# Reworking a nanobody interface on the adapter protein ClpS

## The target and the starting binder

The target is ClpS from Micrococcaceae, an adapter that hands certain protein substrates to the Clp protease. The binder is a nanobody of 122 residues, and both chains are numbered sequentially from their first residue.

Target sequence (ClpS): MSVLTSHDPTAPRAAGPAPGEAVPGGATDTAVLERPREDLALDRPWNVVVWNDPVNLMSYVAYVFRTHFGYSESRAHRLMLEVHERGRSVVATGTREKAELHVGAMHGYGLWATLEQAED

Starting nanobody sequence: QVQLQESGGGLVQAGGSLRLSCAASGRTDSVVQYGWFRQAPGKEREFVAAVFVINNFTYNADSVKGRFTISRDNAKNTVSLQMNSLKPEDTAVYYCAARLRPRDRASRFAYWGQGTQVTVSS

Co-folded model of the target and the binder:
Amino acid sequence: MSVLTSHDPTAPRAAGPAPGEAVPGGATDTAVLERPREDLALDRPWNVVVWNDPVNLMSYVAYVFRTHFGYSESRAHRLMLEVHERGRSVVATGTREKAELHVGAMHGYGLWATLEQAED
Amino acid sequence: QVQLQESGGGLVQAGGSLRLSCAASGRTDSVVQYGWFRQAPGKEREFVAAVFVINNFTYNADSVKGRFTISRDNAKNTVSLQMNSLKPEDTAVYYCAARLRPRDRASRFAYWGQGTQVTVSS
């Protein structure tokens, strides 16, 4: 299941490197990680943020948190109160891929939601 | 664009019932919520009832709770409002409306039908 790039963009390299290409891998390369800072940034968790929307009922917001995330009634209610009283709440965290899916699902439920990377 | 067309309005005696219907057409794949609103002469338009497409969650204004029921028929792409125990104060033009999927901003009911008149005689 890819990805991430909504399909398999790496598939075009199905054939291996042609002989005579200037391929960096043909030389002695001591780099352990190609982009360690980028790898670390990719590993940091991502927040699913739901924002207060005056059109949505508090009971509906809690219902969505309970039914989509499987949260207990008390946890869903607490998160809904955060949205209502503070204007926003981080309702879930996870990998970028999972958080993006949750944000899209929140939009499908009719909730205003965004993605943000968790801070240090 | 979403197009909405109401039907089912008319004259009815107090205590009676009517069923309003709203046919939705056009680009309905982005609609997350349908609603019914009403406007009596000289008053602001007010919310009556709504239903969410994805989970069929419904809710009503307090003034019609227990008397009106919103429902949706996916096969016919219609939204209905069953109105029971009608009162003269329910007299209004009733509008069907659609709200599109929010993304990084709140969304509003942006698409509206032409309205259908409901008149409840005492």

All structures and all effects on binding described here were computed with a structure prediction model; none were measured.

## The site

The target surface is rich in aromatic residues. Y60 and Y63 lie on a helix, while H107, G108 and Y109 form a short helical stretch that runs into a loop of G110, L111 and W112. Strand residues A113 and T114 follow. Another loop contributes D53, V55, N56 and L57, and a third contributes A15, G16 and P17. Most of this surface is nonpolar or aromatic, with an acidic spot at D53 and exposed backbone around the glycines.

In the starting model, three binder loops covered this surface. V32 in CDR1 lay against target G108 and G110. In CDR2, F52 and F57 met the tyrosines, I54 sat over G108 and Y109, and Y59 rested on L57. In CDR3, R99 formed a salt bridge with D53 and hydrogen bonds around N56 and G110, while P102 covered G110, L111 and W112. The backbones of R103 and D104 bonded to H107 and W112.

Each trial below altered the template, meaning the strongest design so far by prediction. A change was carried forward only if it improved on that template.

## Trial 1: P102T

P102T, in CDR3, was tested on the starting design, and computed binding went down sharply. The template stayed as it was. Proline 102 had rested against target G110, L111 and W112. With threonine there, the model could no longer place the nanobody with confidence, so no new contacts can be read. One inference is that this spot relied on proline's compact, rigid ring, which threonine lacks.

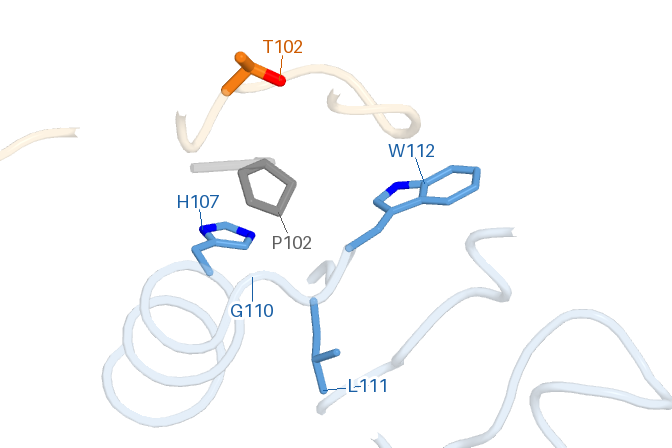
Close-up of P102T with target residues H107, G110, L111 and W112; the old side chain is gray, the new one orange and the target blue. Each close-up shows one of several predicted models, with close polar atoms joined by dashes; the discussion ignores those that don't recur across predictions.

## Trial 2: N55G

The change N55G, in CDR2, raised predicted affinity plainly and became part of the template. Asparagine 55 had only grazed target Y60, Y63 and Y109; glycine kept a faint touch on Y63. Around it, V32 exchanged G108 for Y109, F52 gained contact with N56, and I54 let go of G108. These gains and losses roughly cancel, so the contacts alone do not account for the improvement. Possibly a very small residue suits this spot beside the tyrosines better than a polar side chain that bonded to nothing.

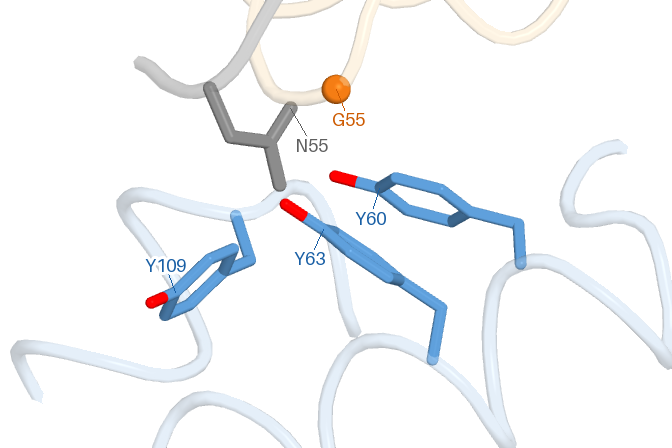
Close-up of N55G with target residues Y60, Y63 and Y109.

## Trial 3: R103K

With R103K, in CDR3, computed binding was essentially unchanged, and the template kept its arginine. Both residues lay against target H107, and both made a hydrogen bond to it through their own backbone. That bond does not depend on the side chain, and lysine keeps arginine's positive charge, which probably explains why the swap was neutral.

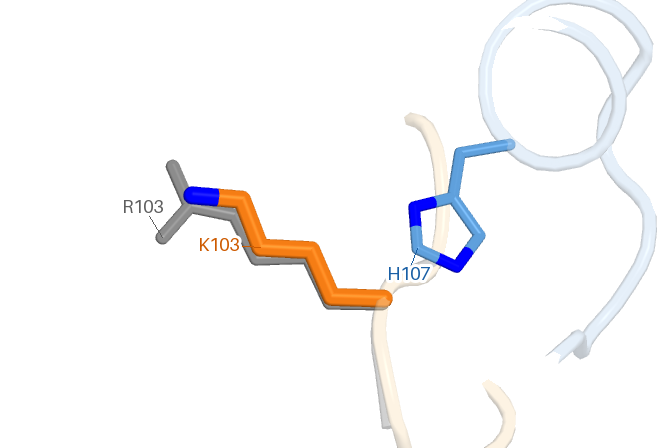
Close-up of R103K with target residue H107.

## Trial 4: Y59L/R99P

Y59L in CDR2 and R99P in CDR3 were made together, and predicted affinity decreased greatly. The template was retained. Tyrosine 59 had covered target L57. Arginine 99 had lain along V55, with side-chain hydrogen bonds to N56 and to the backbone of G110. The double variant gave no reliable placement. Proline cannot replace arginine's charge or its side-chain hydrogen bonds, a likely source of trouble, but leucine also removed an aromatic ring. The trial cannot divide the blame between them.

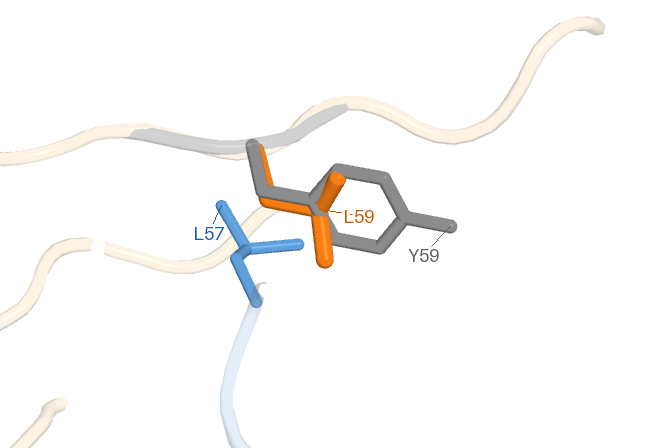
Close-up of Y59L with target residue L57.

## Trial 5: R101I/D104F

Two CDR3 changes, R101I and D104F, were combined here, and computed binding fell a long way, leaving the template in place. Isoleucine 101 actually settled more firmly on target H107 than the arginine, which had only brushed it. At position 104, the backbone hydrogen bond to W112 disappeared, and phenylalanine merely skimmed that tryptophan. V32 also lost Y109. The lost backbone bond may have mattered, since the bulky new ring gave little in return, but the two changes were never separated.

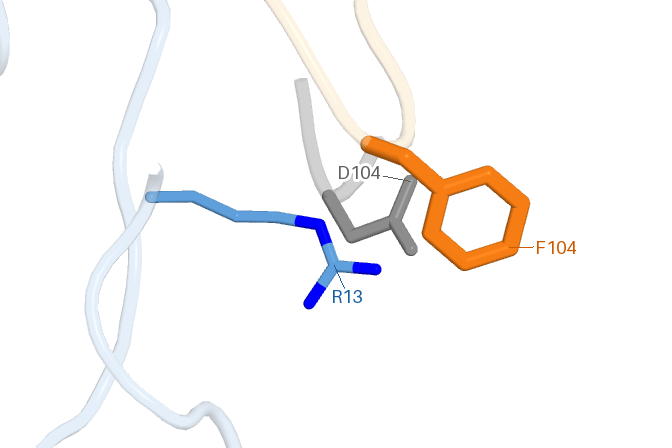
Close-up of D104F with target residue R13.

## Trial 6: F57A

F57A, in CDR2, caused a large drop in predicted affinity, so phenylalanine 57 remained in the template. Its ring had spread over target S59, Y60 and Y63. Alanine left the model without a trustworthy arrangement of the two proteins. The natural inference is that alanine is too small to replace a large nonpolar ring against this tyrosine-rich helix.

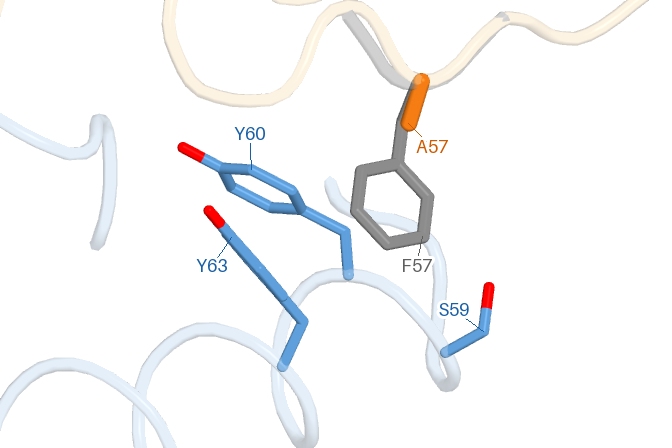
Close-up of F57A with target residues S59, Y60 and Y63.

## Trial 7: G55R

G55R put a long, charged side chain where the template now had glycine, and computed binding dropped heavily. The glycine stayed. Arginine made more contact with target Y63 than glycine had, yet the nanobody shifted on the surface and V32 lost its hold on Y109. More contact at one position did not make a better interface. The side chain's bulk was probably poorly tolerated here, forcing the neighboring loops to adjust.

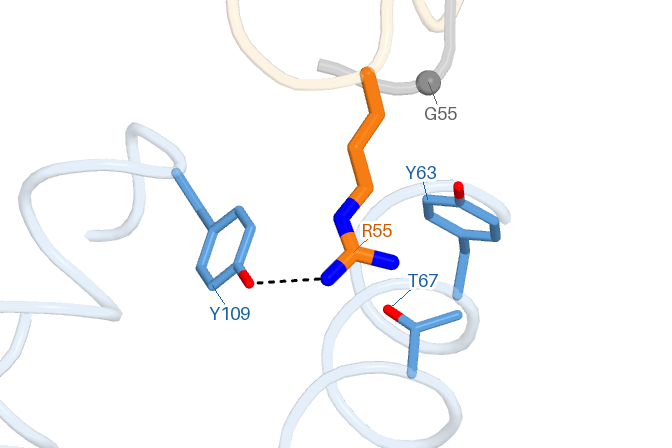
Close-up of G55R with target residues Y63, T67 and Y109.

## Trial 8: F52Y

F52Y, in CDR2, increased predicted affinity plainly, and tyrosine 52 entered the template. Phenylalanine had already covered target N56, L57 and Y60. Tyrosine kept all three contacts and added side-chain hydrogen bonds to N56 and to the backbone of L57. In CDR3, the backbone of S107 also gained a hydrogen bond to D53. The likely benefit is that tyrosine retains the aromatic ring while its hydroxyl satisfies polar groups at the edge of a mostly nonpolar patch.

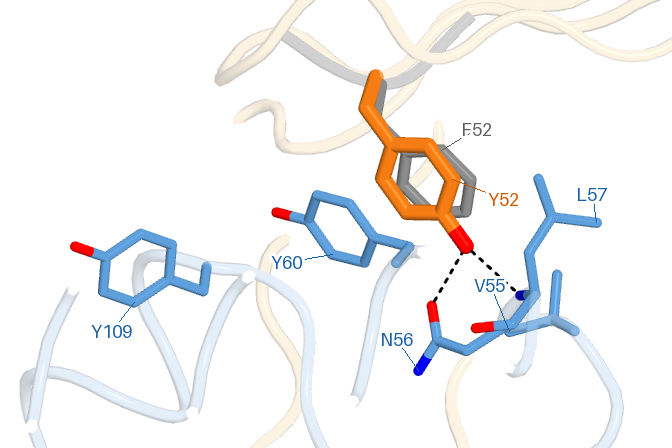
Close-up of F52Y with target residues V55, N56, L57, Y60 and Y109.

## Trial 9: I54W/T58P

I54W and T58P, both in CDR2, were introduced together. Computed binding went up plainly, and both changes joined the template. Isoleucine 54 had met only target Y109. Tryptophan kept that contact, reached G16 and P17, and made a side-chain hydrogen bond to the backbone of G108. Position 58 had no steady contact with the target before or after. The visible gains therefore all lie at W54, whose larger aromatic surface plausibly helped, but a contribution from P58 to the shape of the loop cannot be excluded.

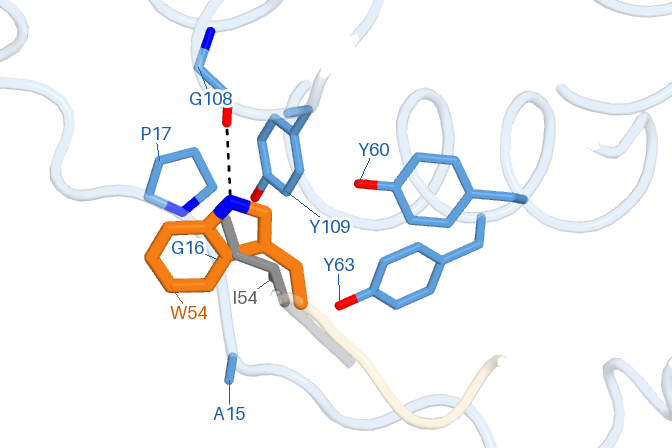
Close-up of I54W with target residues A15, G16, P17, Y60, Y63, G108 and Y109.

## Trial 10: F57H

For F57H, predicted affinity fell severely, and the template was unchanged. Phenylalanine 57 still lay across target S59, Y60 and Y63, and histidine yielded no dependable pose. Histidine is aromatic, but it is smaller and more polar than phenylalanine. Taken with F57A, this suggests that the position needs a large, nonpolar ring, not just any ring.

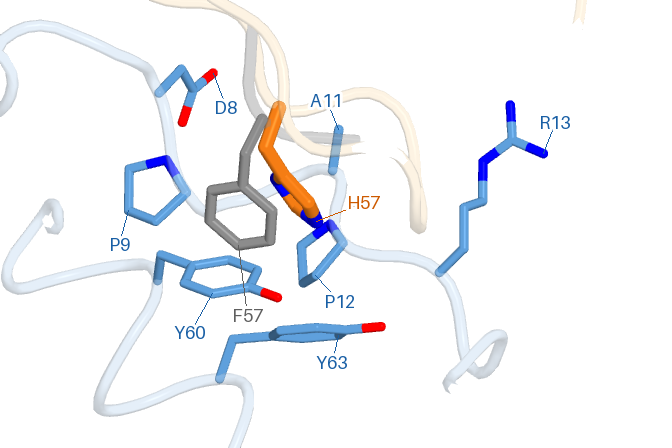
Close-up of F57H with target residues D8, P9, A11, P12, R13, Y60 and Y63.

## Trial 11: Y52F

Y52F returned position 52 to its original residue within the newer template, and computed binding declined drastically. Tyrosine was kept. Its hydrogen bonds to target N56 and to the backbone of L57 require the hydroxyl that phenylalanine lacks, which fits the direction of the result. The size is harder to explain: phenylalanine had served in earlier templates, yet here the model lost confidence in the whole placement.

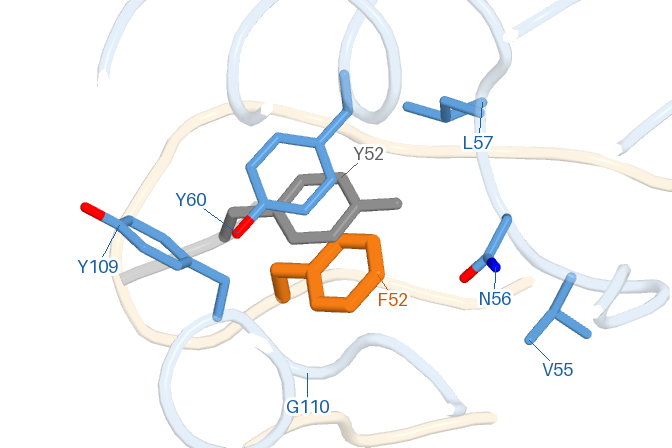
Close-up of Y52F with target residues V55, N56, L57, Y60, Y109 and G110.

## Trial 12: P102L

P102L brought a large loss of predicted affinity, and proline 102 stayed in the template. The nanobody shifted, and leucine only grazed target H107 instead of covering G110, L111 and W112. Y52 lost L57, and the backbone bond between R103 and A113 broke. Leucine is nonpolar, so greasiness alone evidently does not meet the need here. As with threonine, the missing feature may be proline's compact, rigid ring.

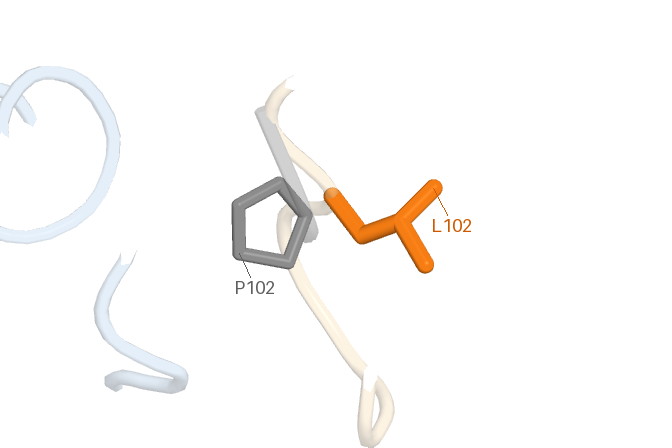
Close-up of P102L, with no target residue near enough to be drawn.

## Trial 13: R105Y

R105Y, in CDR3, made computed binding plainly worse, and the template held. Both arginine and tyrosine merely skimmed target W112, so the position's own contacts do not explain the result. The nanobody did shift: W54 gained Y60 but lost its hydrogen bond to the backbone of G108, Y52 came away from L57, and R103 lost its backbone bond with A113. The cost appears to be indirect.

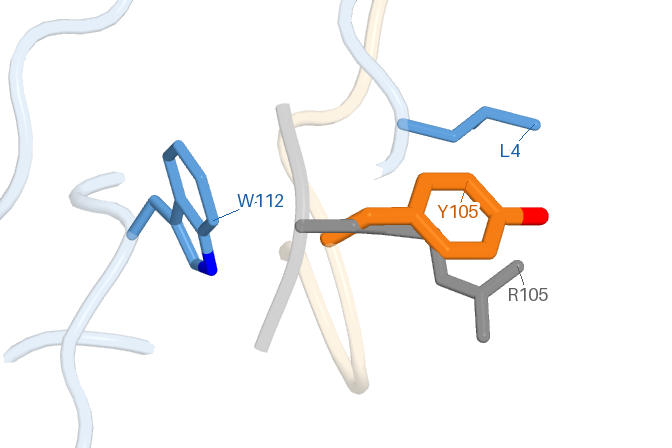
Close-up of R105Y with target residues L4 and W112.

## Trial 14: S107D

S107D, in CDR3, lowered predicted affinity plainly, so serine 107 was retained. Serine had bonded to target D53 through both its backbone and its side chain. Aspartate held no steady contact at all. The pose moved, P102 lost W112, and R103 lost both its backbone bond to H107 and its packing there. Repulsion between two negatively charged side chains is the likely reason.

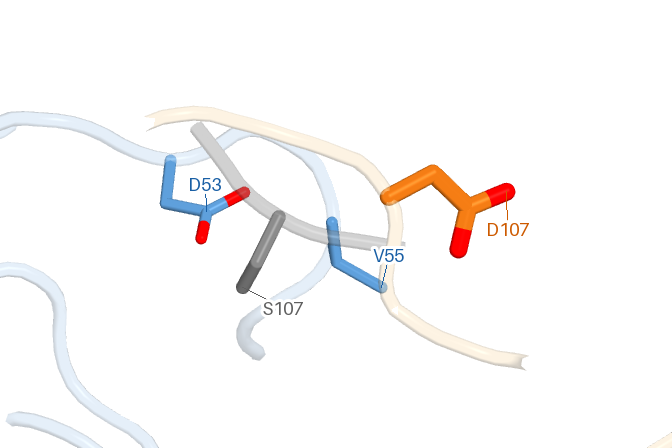
Close-up of S107D with target residues D53 and V55.

## Trial 15: P58G/Y59V

P58G and Y59V, neighbors in CDR2, were changed together, and computed binding went down plainly. The template kept proline and tyrosine. Position 58 remained free of steady target contact, and valine 59 still rested on L57. The losses lay elsewhere: after a shift in pose, Y52 no longer covered L57 and W54 lost its bond to the backbone of G108, though it gained Y63. Glycine's flexibility or valine's smaller, nonaromatic side chain could be responsible; the trial does not say which.

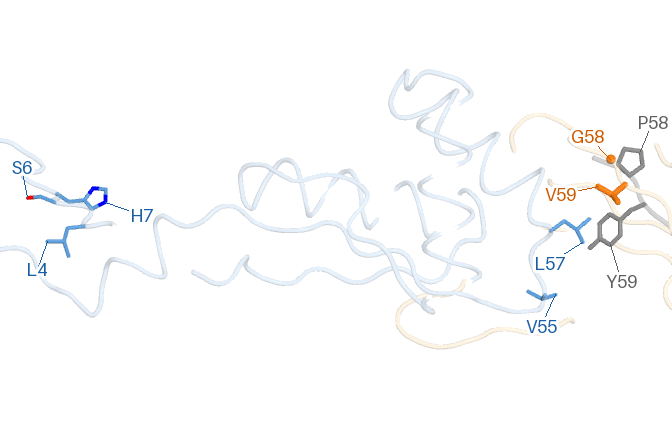
Close-up of P58G/Y59V with target residues L4, S6, H7, V55 and L57.

## Trial 16: Y52K

Y52K produced a steep fall in predicted affinity, and the template stood. Tyrosine 52 had combined contact with target N56, L57 and Y60 with its two side-chain hydrogen bonds. Lysine gave no credible placement. It offers a positive charge but no aromatic ring, a poor match, presumably, for a patch containing L57 and Y60.

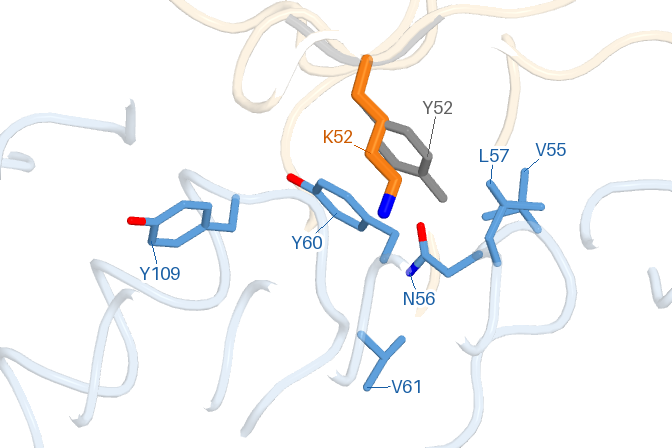
Close-up of Y52K with target residues V55, N56, L57, Y60, V61 and Y109.

## The final design

The strongest design by prediction was the template established in trial 9, carrying F52Y, I54W, N55G and T58P. Its computed binding was far better than that of the starting nanobody, and its modelled interface was confident. Whether it binds in reality is unknown.

Final nanobody sequence: QVQLQESGGGLVQAGGSLRLSCAASGRTDSVVQYGWFRQAPGKEREFVAAVYVWGNFPYNADSVKGRFTISRDNAKNTVSLQMNSLKPEDTAVYYCAARLRPRDRASRFAYWGQGTQVTVSS

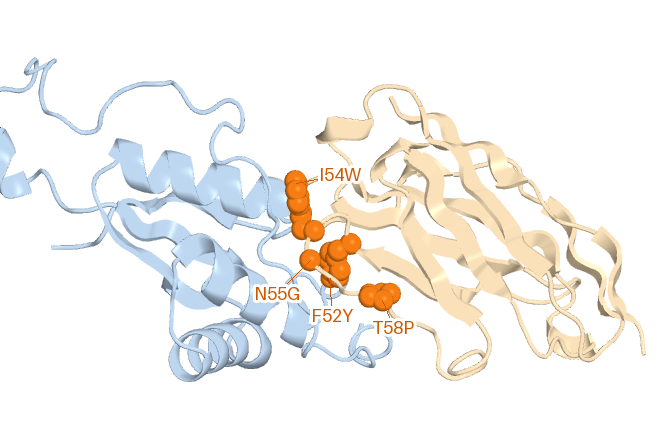
The whole final complex, with the target pale blue, the binder pale orange and the side chains that differ from the start shown as orange spheres.

## What this target wants from a binder

The predictions favor a CDR2 rich in aromatic residues. Position 57 calls for a large, nonpolar ring against target S59, Y60 and Y63; alanine and histidine both failed. Position 52 favors tyrosine, which joins ring contact with hydrogen bonds at N56 and L57; phenylalanine was weaker in both directions of the swap, and lysine failed. Tryptophan at 54 is promising for reaching G16, P17 and Y109, although it was tested only alongside T58P. Between these large residues, position 55 favors glycine over asparagine and especially over arginine.

In CDR3, proline at 102 suits the G110 to W112 stretch, and neither a polar nor a greasy substitute replaced it. Serine at 107 suits D53, where a second negative charge should be avoided. Position 103 tolerates lysine or arginine, since its backbone makes the bonds. Arginine 105 is better kept than exchanged for tyrosine, though its contacts do not show why.

Some lessons remain provisional. R99, with its bonds to N56 and G110, and Y59, over L57, look worth keeping, but each was altered only in company. The same caution applies to R101, D104 and P58. More broadly, the predictions favor changes that add contacts without disturbing the pose: extra contact at one residue, as with G55R, was no help when the rest of the interface moved.